The surface this binder covers is a patch of strands and loops, where backbone groups available for hydrogen bonding lie alongside aliphatic and aromatic side chains and several arginines. It belongs to a gamma-butyrobetaine hydroxylase-like N-terminal domain-containing protein from Chloroflexota.

The target sequence: MRPTSITADRTKAILTITWDDGETSELPFKLLSDMCPCATCNEERNNPDPLKIIRPRSYELEAINPVGNYAISIMWRGGCRFGIYSWEYLREMADLLRGNASGDG

The starting design, a 66-residue minibinder: SNILTMKLDIKKMDEFVKKYPKEDKEFLKKVEEFQDGKLPPEEFEKAKEEYLKLMKDFMGFSAQEN

Predicted structure:
Amino acid sequence: MRPTSITADRTKAILTITWDDGETSELPFKLLSDMCPCATCNEERNNPDPLKIIRPRSYELEAINPVGNYAISIMWRGGCRFGIYSWEYLREMADLLRGNASGDG
Amino acid sequence: SNILTMKLDIKKMDEFVKKYPKEDKEFLKKVEEFQDGKLPPEEFEKAKEEYLKLMKDFMGFSAQEN
């Protein structure tokens, strides 16, 4: 499954993806940043240490770049710059965000 | 309202991978190593800068705003 269009709306802070199966997904920047798939973000998100340093996350989009034919790179201004979001990961996030409204869950 | 639109030319992305298969495979391996915690962030950033420079030169432009 591959995107045919990706639109970022900085006022609404939403990334809208149109897929080649005709579906449309709306992904909040907050969700994309909070669920960044890079190892550093994942380790931080899952760290159970009550004394951990919690760094503020950026939800301000700096750049989106294609990676091969399978992913995008998303860089957050003043935040994580390492996220590589595959088409599969983006679609999975979108499906989970819908809260299983299609009856999948 | 400040809307940034990026249109992905899937055929051109496929052409990039066909033209630069070694570079694409090498970067994908760096992505996997970084996501596994096996590659320092500094080395990943350098590899990503080099890869994206090649991609931008091939594709023209990325949707980037300061």
């Amino acid at each position: 499954m591959r995107p045919t269009s990706i639109t970022a709306d900085r006022t609404k802070a939403i990334l809208t993806i149109t897929w080649d199966d005709g579906e449309t997904s709306e992904l909040p920047f907050k969700l994309l940043s909070d669920m960044c798939p890079c190892a550093t973000c994942n380790e931080e998100r899952n760290n159970p240490d009550p004394l951990k340093i919690i760094r503020p996350r950026s939800y301000e989009l700096e750049a989106i770049n294609p990676v091969g034919n399978y992913a995008i790179s998303i860089m957050w201004r003043g935040g994580c710059r390492f996220g590589i979001y595959s088409w599969e990961y983006l679609r999975e996030m979108a499906d989970l965000l819908r809260g299983n409204a299609s009856g999948d869950g | 309202s400040n809307i940034l639109t990026m249109k992905l030319d899937i055929k051109k992305m496929d052409e990039f991978v066909k033209k630069y298969p070694k570079e694409d495979k090498e970067f994908l391996k760096k992505v996997e190593e970084f996501q596994d915690g096996k590659l320092p962030p500094e080395e990943f950033e350098k590899a990503k800068e080099e890869y994206l420079k090649l991609m931008k030169d091939f594709m023209g432009f990325s949707a980037q705003e300061n």

Every structure and every effect on binding described here is computed, and none is measured.

At the outset, the binder's first helix lies against target Gly68, Asn69 and Trp87. Its second and third helices cover target Val67, Phe82, Ile84 and their neighbours, and a strand near each end also touches the target. Each mutant is made from, and compared with, the best design so far, called the working design.

Honestly, the p.Phe44His mutant looks like a wash in the prediction. In the third helix, binder Phe44 rests against target Phe82 and Ile84, while histidine reaches only Phe82. A smaller, more polar ring apparently does enough here, but the swap is not kept.

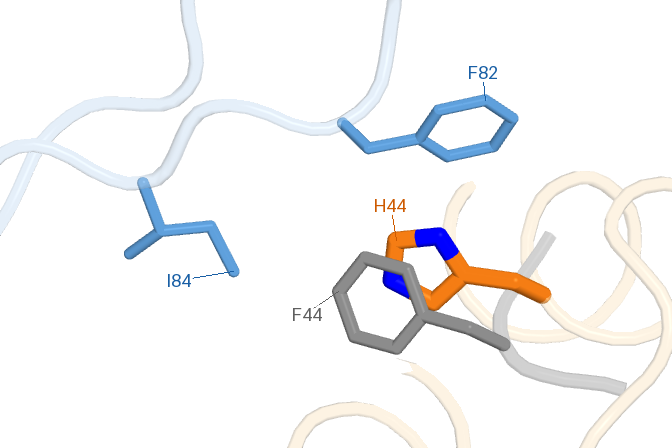
The p.Phe44His swap beside target Phe82 and Ile84, with the old side chain gray, the new one orange and target residues blue. Only one of the repeated predictions is pictured each time, with dashes for its possible hydrogen bonds; a bond that most other predictions lack is treated as absent in the text.

For predicted binding to the target, p.Val17Ile is neutral. Both valine and isoleucine at this first-helix position lean on target Gly68 and Asn69. The extra carbon finds no new partner, and the working design retains valine.

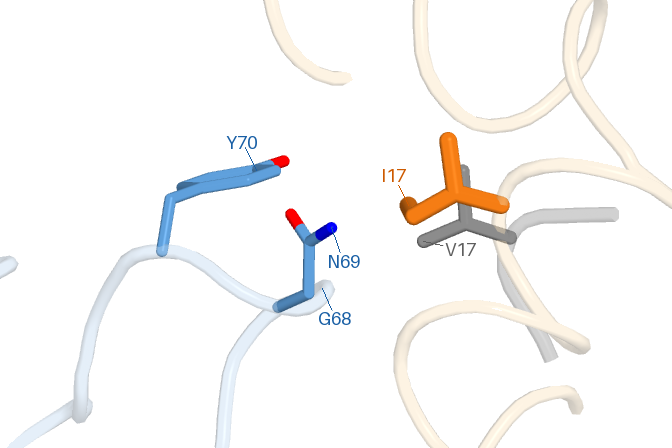
The p.Val17Ile swap with target Gly68, Asn69 and Tyr70.

When you put p.Val17Ala into the binder, modelled affinity falls. Alanine loses target Gly68 and only grazes Asn69. Read alongside the isoleucine mutant, this suggests that the position needs about a valine's bulk to reach the target loop, with little reward for a bit more. Valine stays.

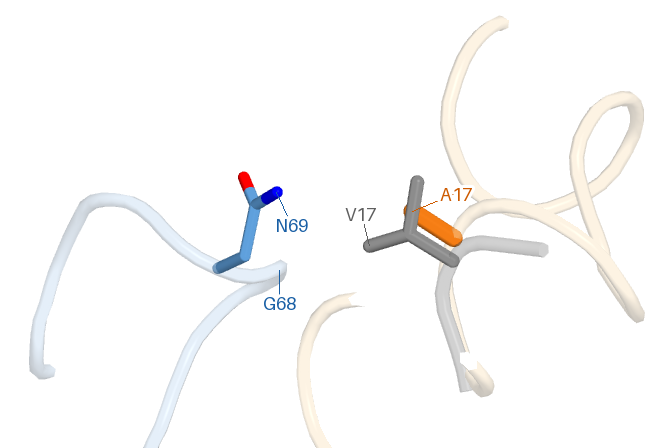
The p.Val17Ala swap with target Gly68 and Asn69.

The binder with p.Ile10Pro is expected to bind more avidly than the working design. The side chain's contacts do not explain this: isoleucine brushes target Arg2 and Pro3, and proline brushes only Arg2. Elsewhere, some packing is lost, but binder Asn2 and Leu8 gain backbone hydrogen bonds to target Arg10 and Thr4, and binder Thr5 bonds to target Thr7. Proline restricts the backbone early in the first helix, which may help position the preceding strand, although the same bonds also appear with the neutral p.Val17Ile. The swap is carried forward.

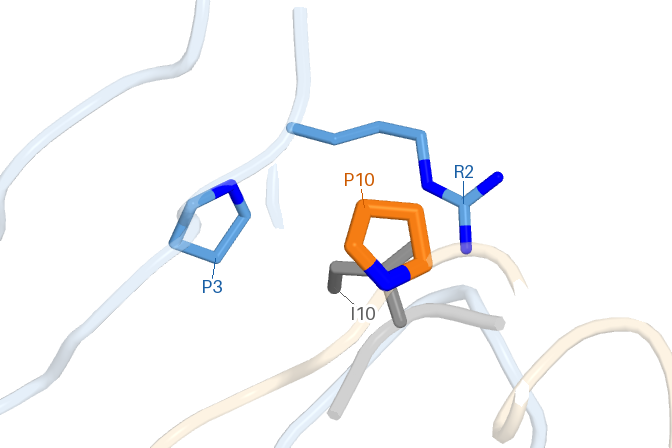
The p.Ile10Pro swap near target Arg2 and Pro3.

Introduced together, p.Met55Arg and p.Ser62Leu are a setback for predicted binding. In the third helix, arginine preserves methionine's packing against target Pro66 and Gly68 and adds a hydrogen bond to the Gly68 backbone. At binder loop position 62, neither residue engages the target consistently. Placing a charge against a largely nonpolar patch may cost more than the bond repays, but the swaps' effects cannot be separated. Both are dropped.

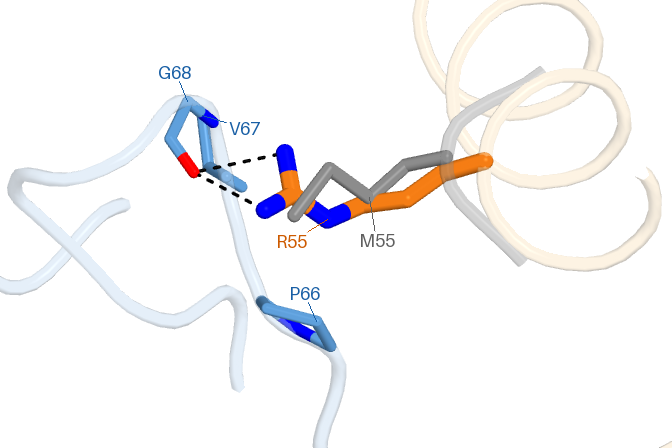
The p.Met55Arg swap with target Pro66, Val67 and Gly68.

The pair p.Gln35Val and p.Lys56Met, placed in the working design, shifts computed binding unfavorably. Binder Gln35, in the second helix, hydrogen-bonds to the backbone of target Pro37 and Ala39 and lies against Cys38. Valine's short, nonpolar side chain cannot make those bonds and hardly reaches the site. In the third helix, binder position 56 only skims target Asn65 either way. Losing glutamine is the likelier cause, though it is not isolated, and neither swap is kept.

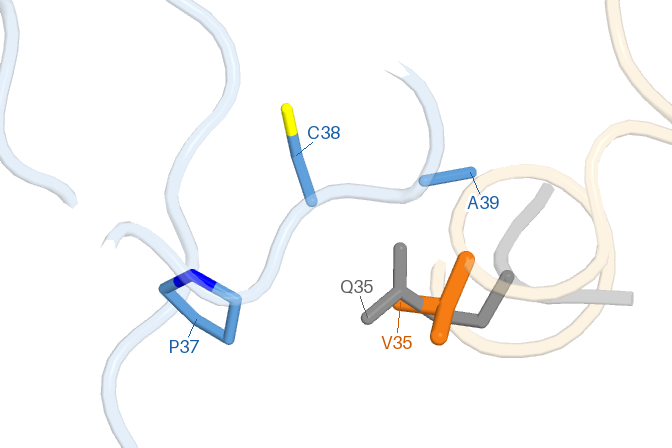
The p.Gln35Val swap with target Pro37, Cys38 and Ala39.

The p.Ser62Tyr mutant honestly looks like an improvement in the model. Where serine has no lasting contact, tyrosine reaches from the binder loop to hydrogen-bond with target Asn65 and rest on Pro66, which binder Phe61 gives up. Aromatic rings often pack well against proline, and a ring with a polar tip may supply what the earlier leucine could not. Tyr62 joins the working design.

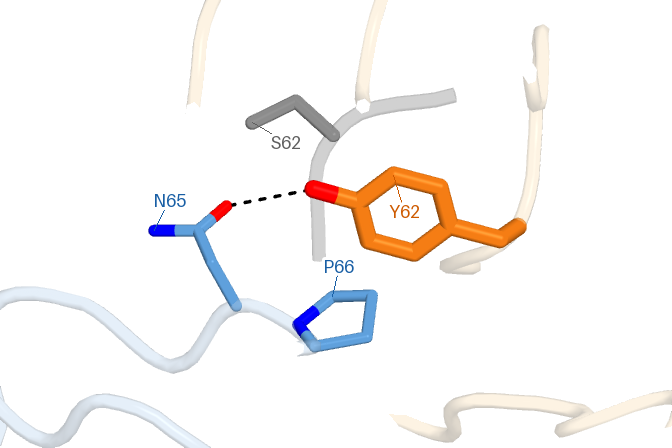
The p.Ser62Tyr swap with target Asn65 and Pro66, the old binder overlaid on the new pose.

For modelled binding, p.Met6Thr is detrimental. Binder Met6, in the first strand, pairs its backbone with target Ile6 and packs against Ile64 and Pro66. Threonine keeps Ile64 but pairs with target Ala8 instead and hydrogen-bonds to Arg10. Nearby binder residues change partners too, so the strand has slipped two residues along the target. Methionine's long nonpolar side chain may help hold the original alignment, or register, and it stays.

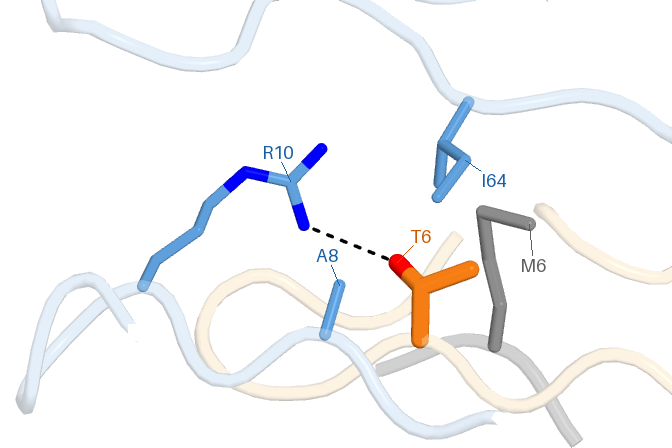
The p.Met6Thr swap with target Ala8, Arg10 and Ile64, the old binder overlaid on the new pose.

When you put p.Phe44Trp into the binder, predicted affinity falls sharply. Phenylalanine now touches just target Phe82, and tryptophan adds Ile84. However, binder Gln35 loses its contacts with target Pro37 and Cys38, and binder Val17 loses target Gly68. Since the smaller histidine is tolerated, the double ring may be too bulky to let the helices settle. The swap is discarded.

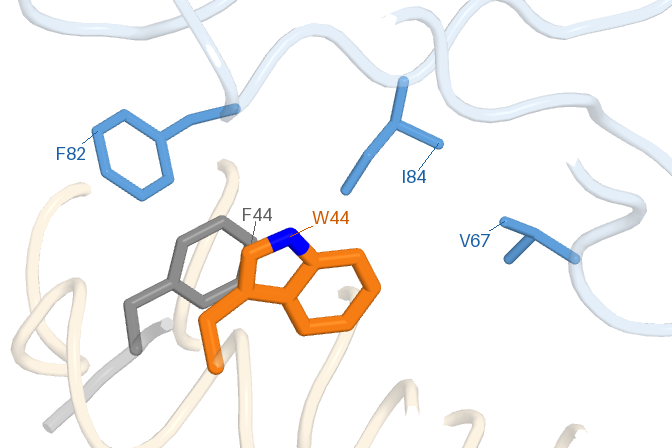
The p.Phe44Trp swap with target Val67, Phe82 and Ile84.

The binder with p.Asn2Ser is expected to bind about as avidly as the working design. This first-strand position loses a hydrogen bond to target Thr11 but keeps its backbone pairing with Arg10, which suggests that the Thr11 bond contributes little. Asparagine remains.

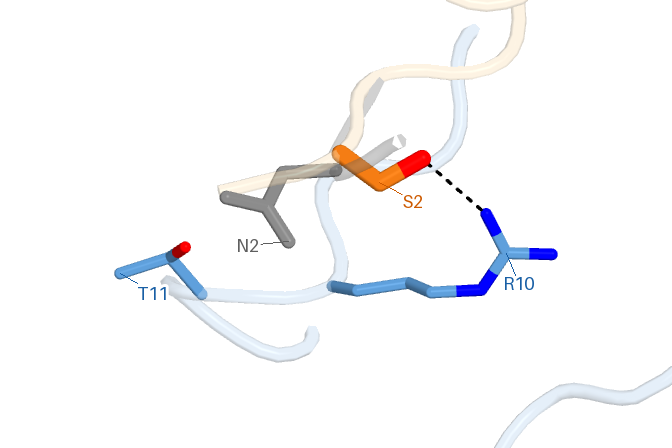
The p.Asn2Ser swap with target Arg10 and Thr11.

Introduced into this binder, p.Phe44Gln with p.Glu65Trp is a predicted setback. Glutamine still touches target Phe82. In the second strand, tryptophan replaces glutamate's salt bridge to target Arg10 with packing against Ala8, Arg10 and Leu61. Binder Gln35, Lys48 and Tyr62 also lose hydrogen bonds. The missing charge pair, the missing ring at binder position 44, or both could be responsible, and neither swap goes forward.

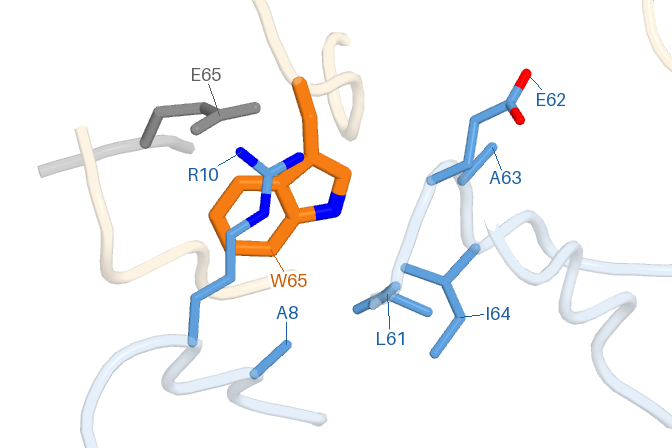
The p.Glu65Trp swap with target Ala8, Arg10 and Leu61 through Ile64, the old binder overlaid on the new pose.

Placed in the working design, p.Leu28Arg shifts modelled binding favorably. Leucine in the second helix lies against target Tyr70, and arginine maintains that contact while adding a hydrogen bond to target Asn69. Its hydrocarbon stem can plausibly stand in for leucine while its tip reaches a polar partner. Arg28 is adopted.

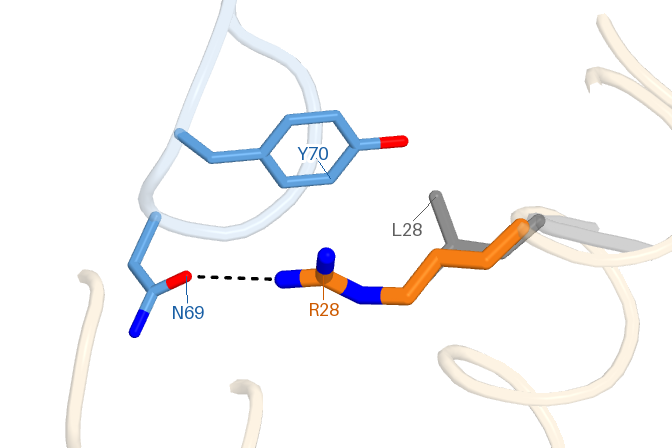
The p.Leu28Arg swap with target Asn69 and Tyr70.

Honestly, the p.Thr5Lys mutant looks like a wash for computed binding. In the first strand, threonine's hydrogen bond to target Thr7 gives way to lysine packing against the same residue. The trade seems roughly even, and threonine stays.

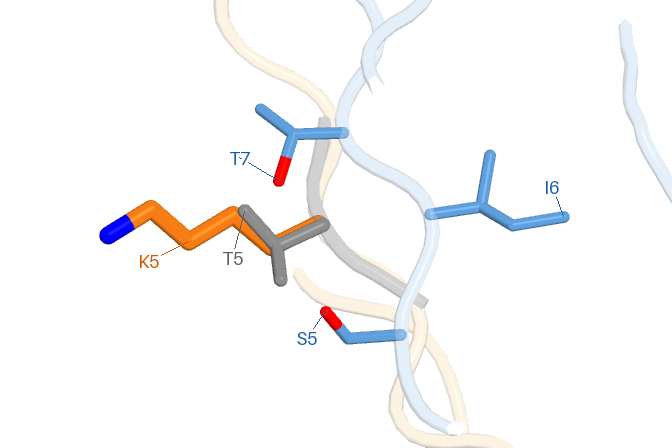
The p.Thr5Lys swap with target Ser5, Ile6 and Thr7.

For predicted binding, p.Phe27Gln is severely detrimental. Binder Phe27, in the second helix, covers target Val67, whereas glutamine makes only glancing contact with Val67, Gly68 and Tyr70. Contacts around the binder's first strand and helix also rearrange. A polar amide is probably a poor substitute for a broad hydrophobic face over valine, and the swap is dropped.

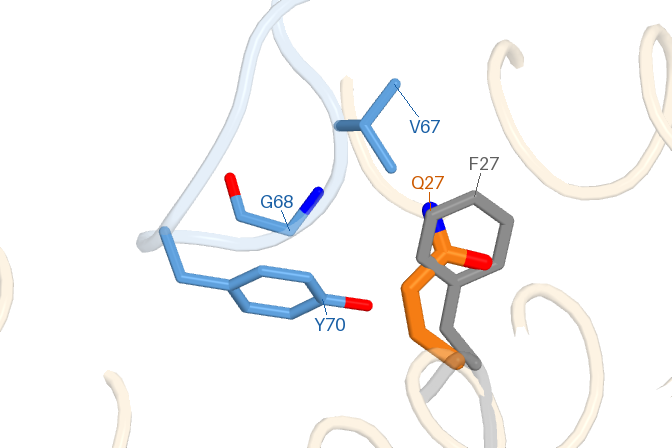
The p.Phe27Gln swap with target Val67, Gly68 and Tyr70, the old binder overlaid on the new pose.

When you put p.Met55Ala into the binder, computed affinity drops steeply. Methionine spans target Pro66, Val67 and Gly68, while alanine keeps no reliable hold on the target. The binder's first strand also slips out of register, as it does with p.Met6Thr. Filling this space may therefore help seat the whole binder. Methionine is retained.

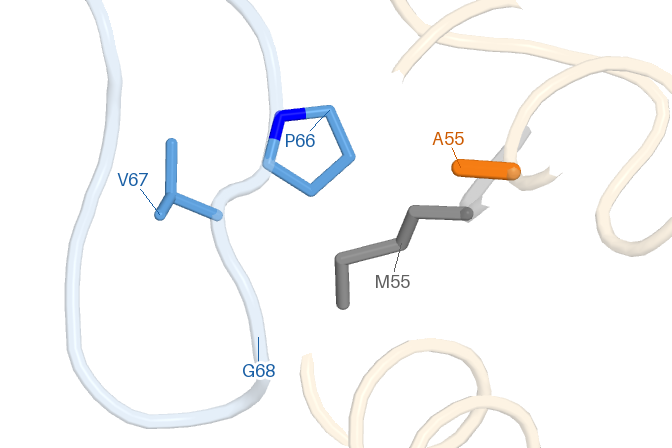
The p.Met55Ala swap with target Pro66, Val67 and Gly68.

The binder with p.Arg28Ala is predicted to bind far less avidly than the working design. Alanine loses the hydrogen bond to target Asn69 and scarcely reaches Tyr70, and the salt bridge from binder Glu65 to target Arg10 disappears too. Both leucine and arginine pack against Tyr70, so reach seems to matter as well as a polar tip. Arginine stays.

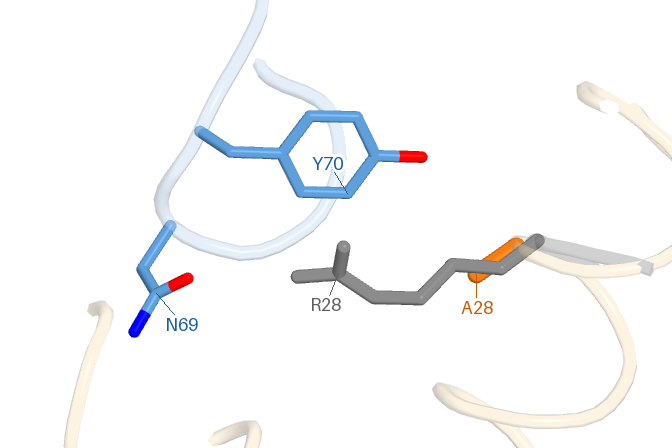
The p.Arg28Ala swap with target Asn69 and Tyr70.

Introduced into this binder, p.Gln35Tyr is a setback for modelled binding. Tyrosine lies against target Pro37 and Cys38 and bonds to the Ile84 backbone, but gives up glutamine's bonds to the Pro37 and Ala39 backbone. The earlier valine loses those too, suggesting that glutamine's amide suits this stretch particularly well. The swap is not kept.

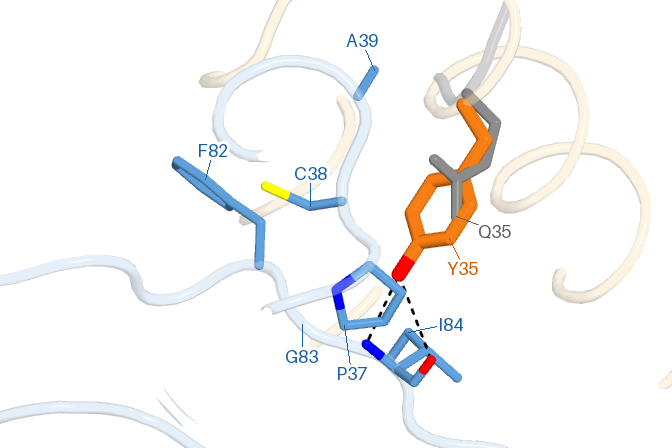
The p.Gln35Tyr swap with target Pro37 through Ala39 and Phe82 through Ile84.

Together, p.Val31Trp and p.Lys48Leu shift the working design's predicted binding favorably. In the second helix, tryptophan keeps valine's contact with target Ile84 and extends to Tyr70. In the third, leucine exchanges lysine's hydrogen bonds to target Ser73 and the Arg81 backbone for packing against Ile84. The pair plausibly makes a fuller hydrophobic cover around Ile84, though neither swap can be credited alone. Both are carried forward.

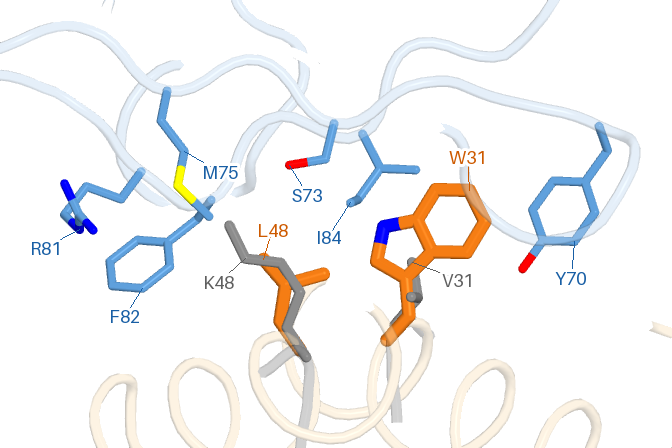
The p.Val31Trp and p.Lys48Leu swaps with target Tyr70, Ser73, Met75, Arg81, Phe82 and Ile84.

The p.Asn2Asp mutant looks like a wash in the model. Aspartate makes the same backbone hydrogen bond to target Arg10 as asparagine, and no salt bridge appears despite the new negative charge. As with serine, the backbone seems to do the work at this position. Asparagine remains.

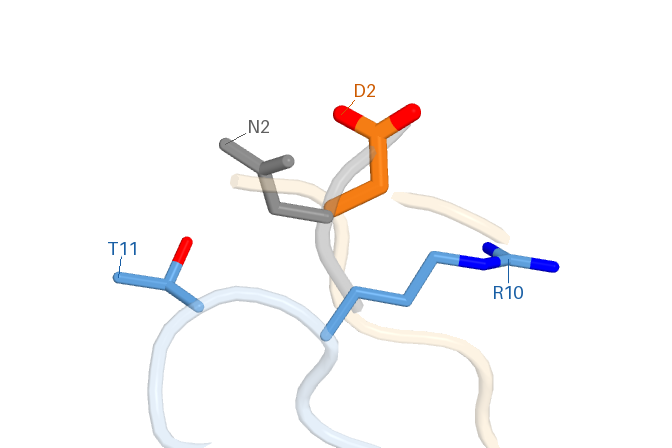
The p.Asn2Asp swap with target Arg10 and Thr11.

The best design overall carries p.Ile10Pro, p.Leu28Arg, p.Val31Trp, p.Lys48Leu and p.Ser62Tyr. Its predicted binding is far better than that of the starting design, and its interface is modelled with confidence.

The final sequence: SNILTMKLDPKKMDEFVKKYPKEDKEFRKKWEEFQDGKLPPEEFEKALEEYLKLMKDFMGFYAQEN

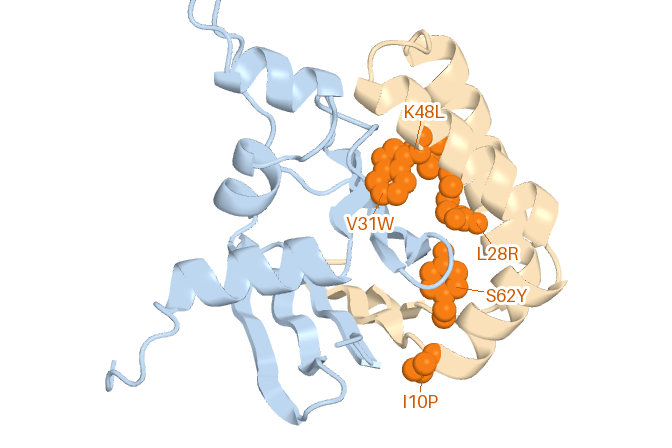
The whole final complex, with the target pale blue, the binder pale orange and side chains that differ from the start as orange spheres.

For this target, the predictions favor hydrophobic cover over its Pro66 to Tyr70 stretch and its Phe82 and Ile84. On the binder, that means a long nonpolar Met55, an aromatic Phe27, at least a valine's bulk at position 17, a single ring at 44, and Trp31 together with Leu48. They also favor side chains that both pack and hydrogen-bond: binder Gln35 against the target's Pro37 to Ala39 stretch, and binder Tyr62 at target Asn65 and Pro66. Binder position 28 does best with arginine along target Tyr70, although its bond to target Asn69 is absent from the final model.

Along target Thr4 to Arg10, the predictions favor a binder strand that keeps its backbone register, with Met6 within it and Pro10 just beyond, while binder positions 2 and 5 tolerate the swaps tried. Acidic binder residues Asp14, Glu45 and Glu65 pair with target Arg2, Arg81 and Arg10, though no mutant isolates their value. In the binder, the predictions argue against alanine at 17, 28 or 55, threonine at 6, glutamine at 27, tyrosine at 35 and tryptophan at 44. A new contact is worth having only when it outweighs what the rest of the interface gives up.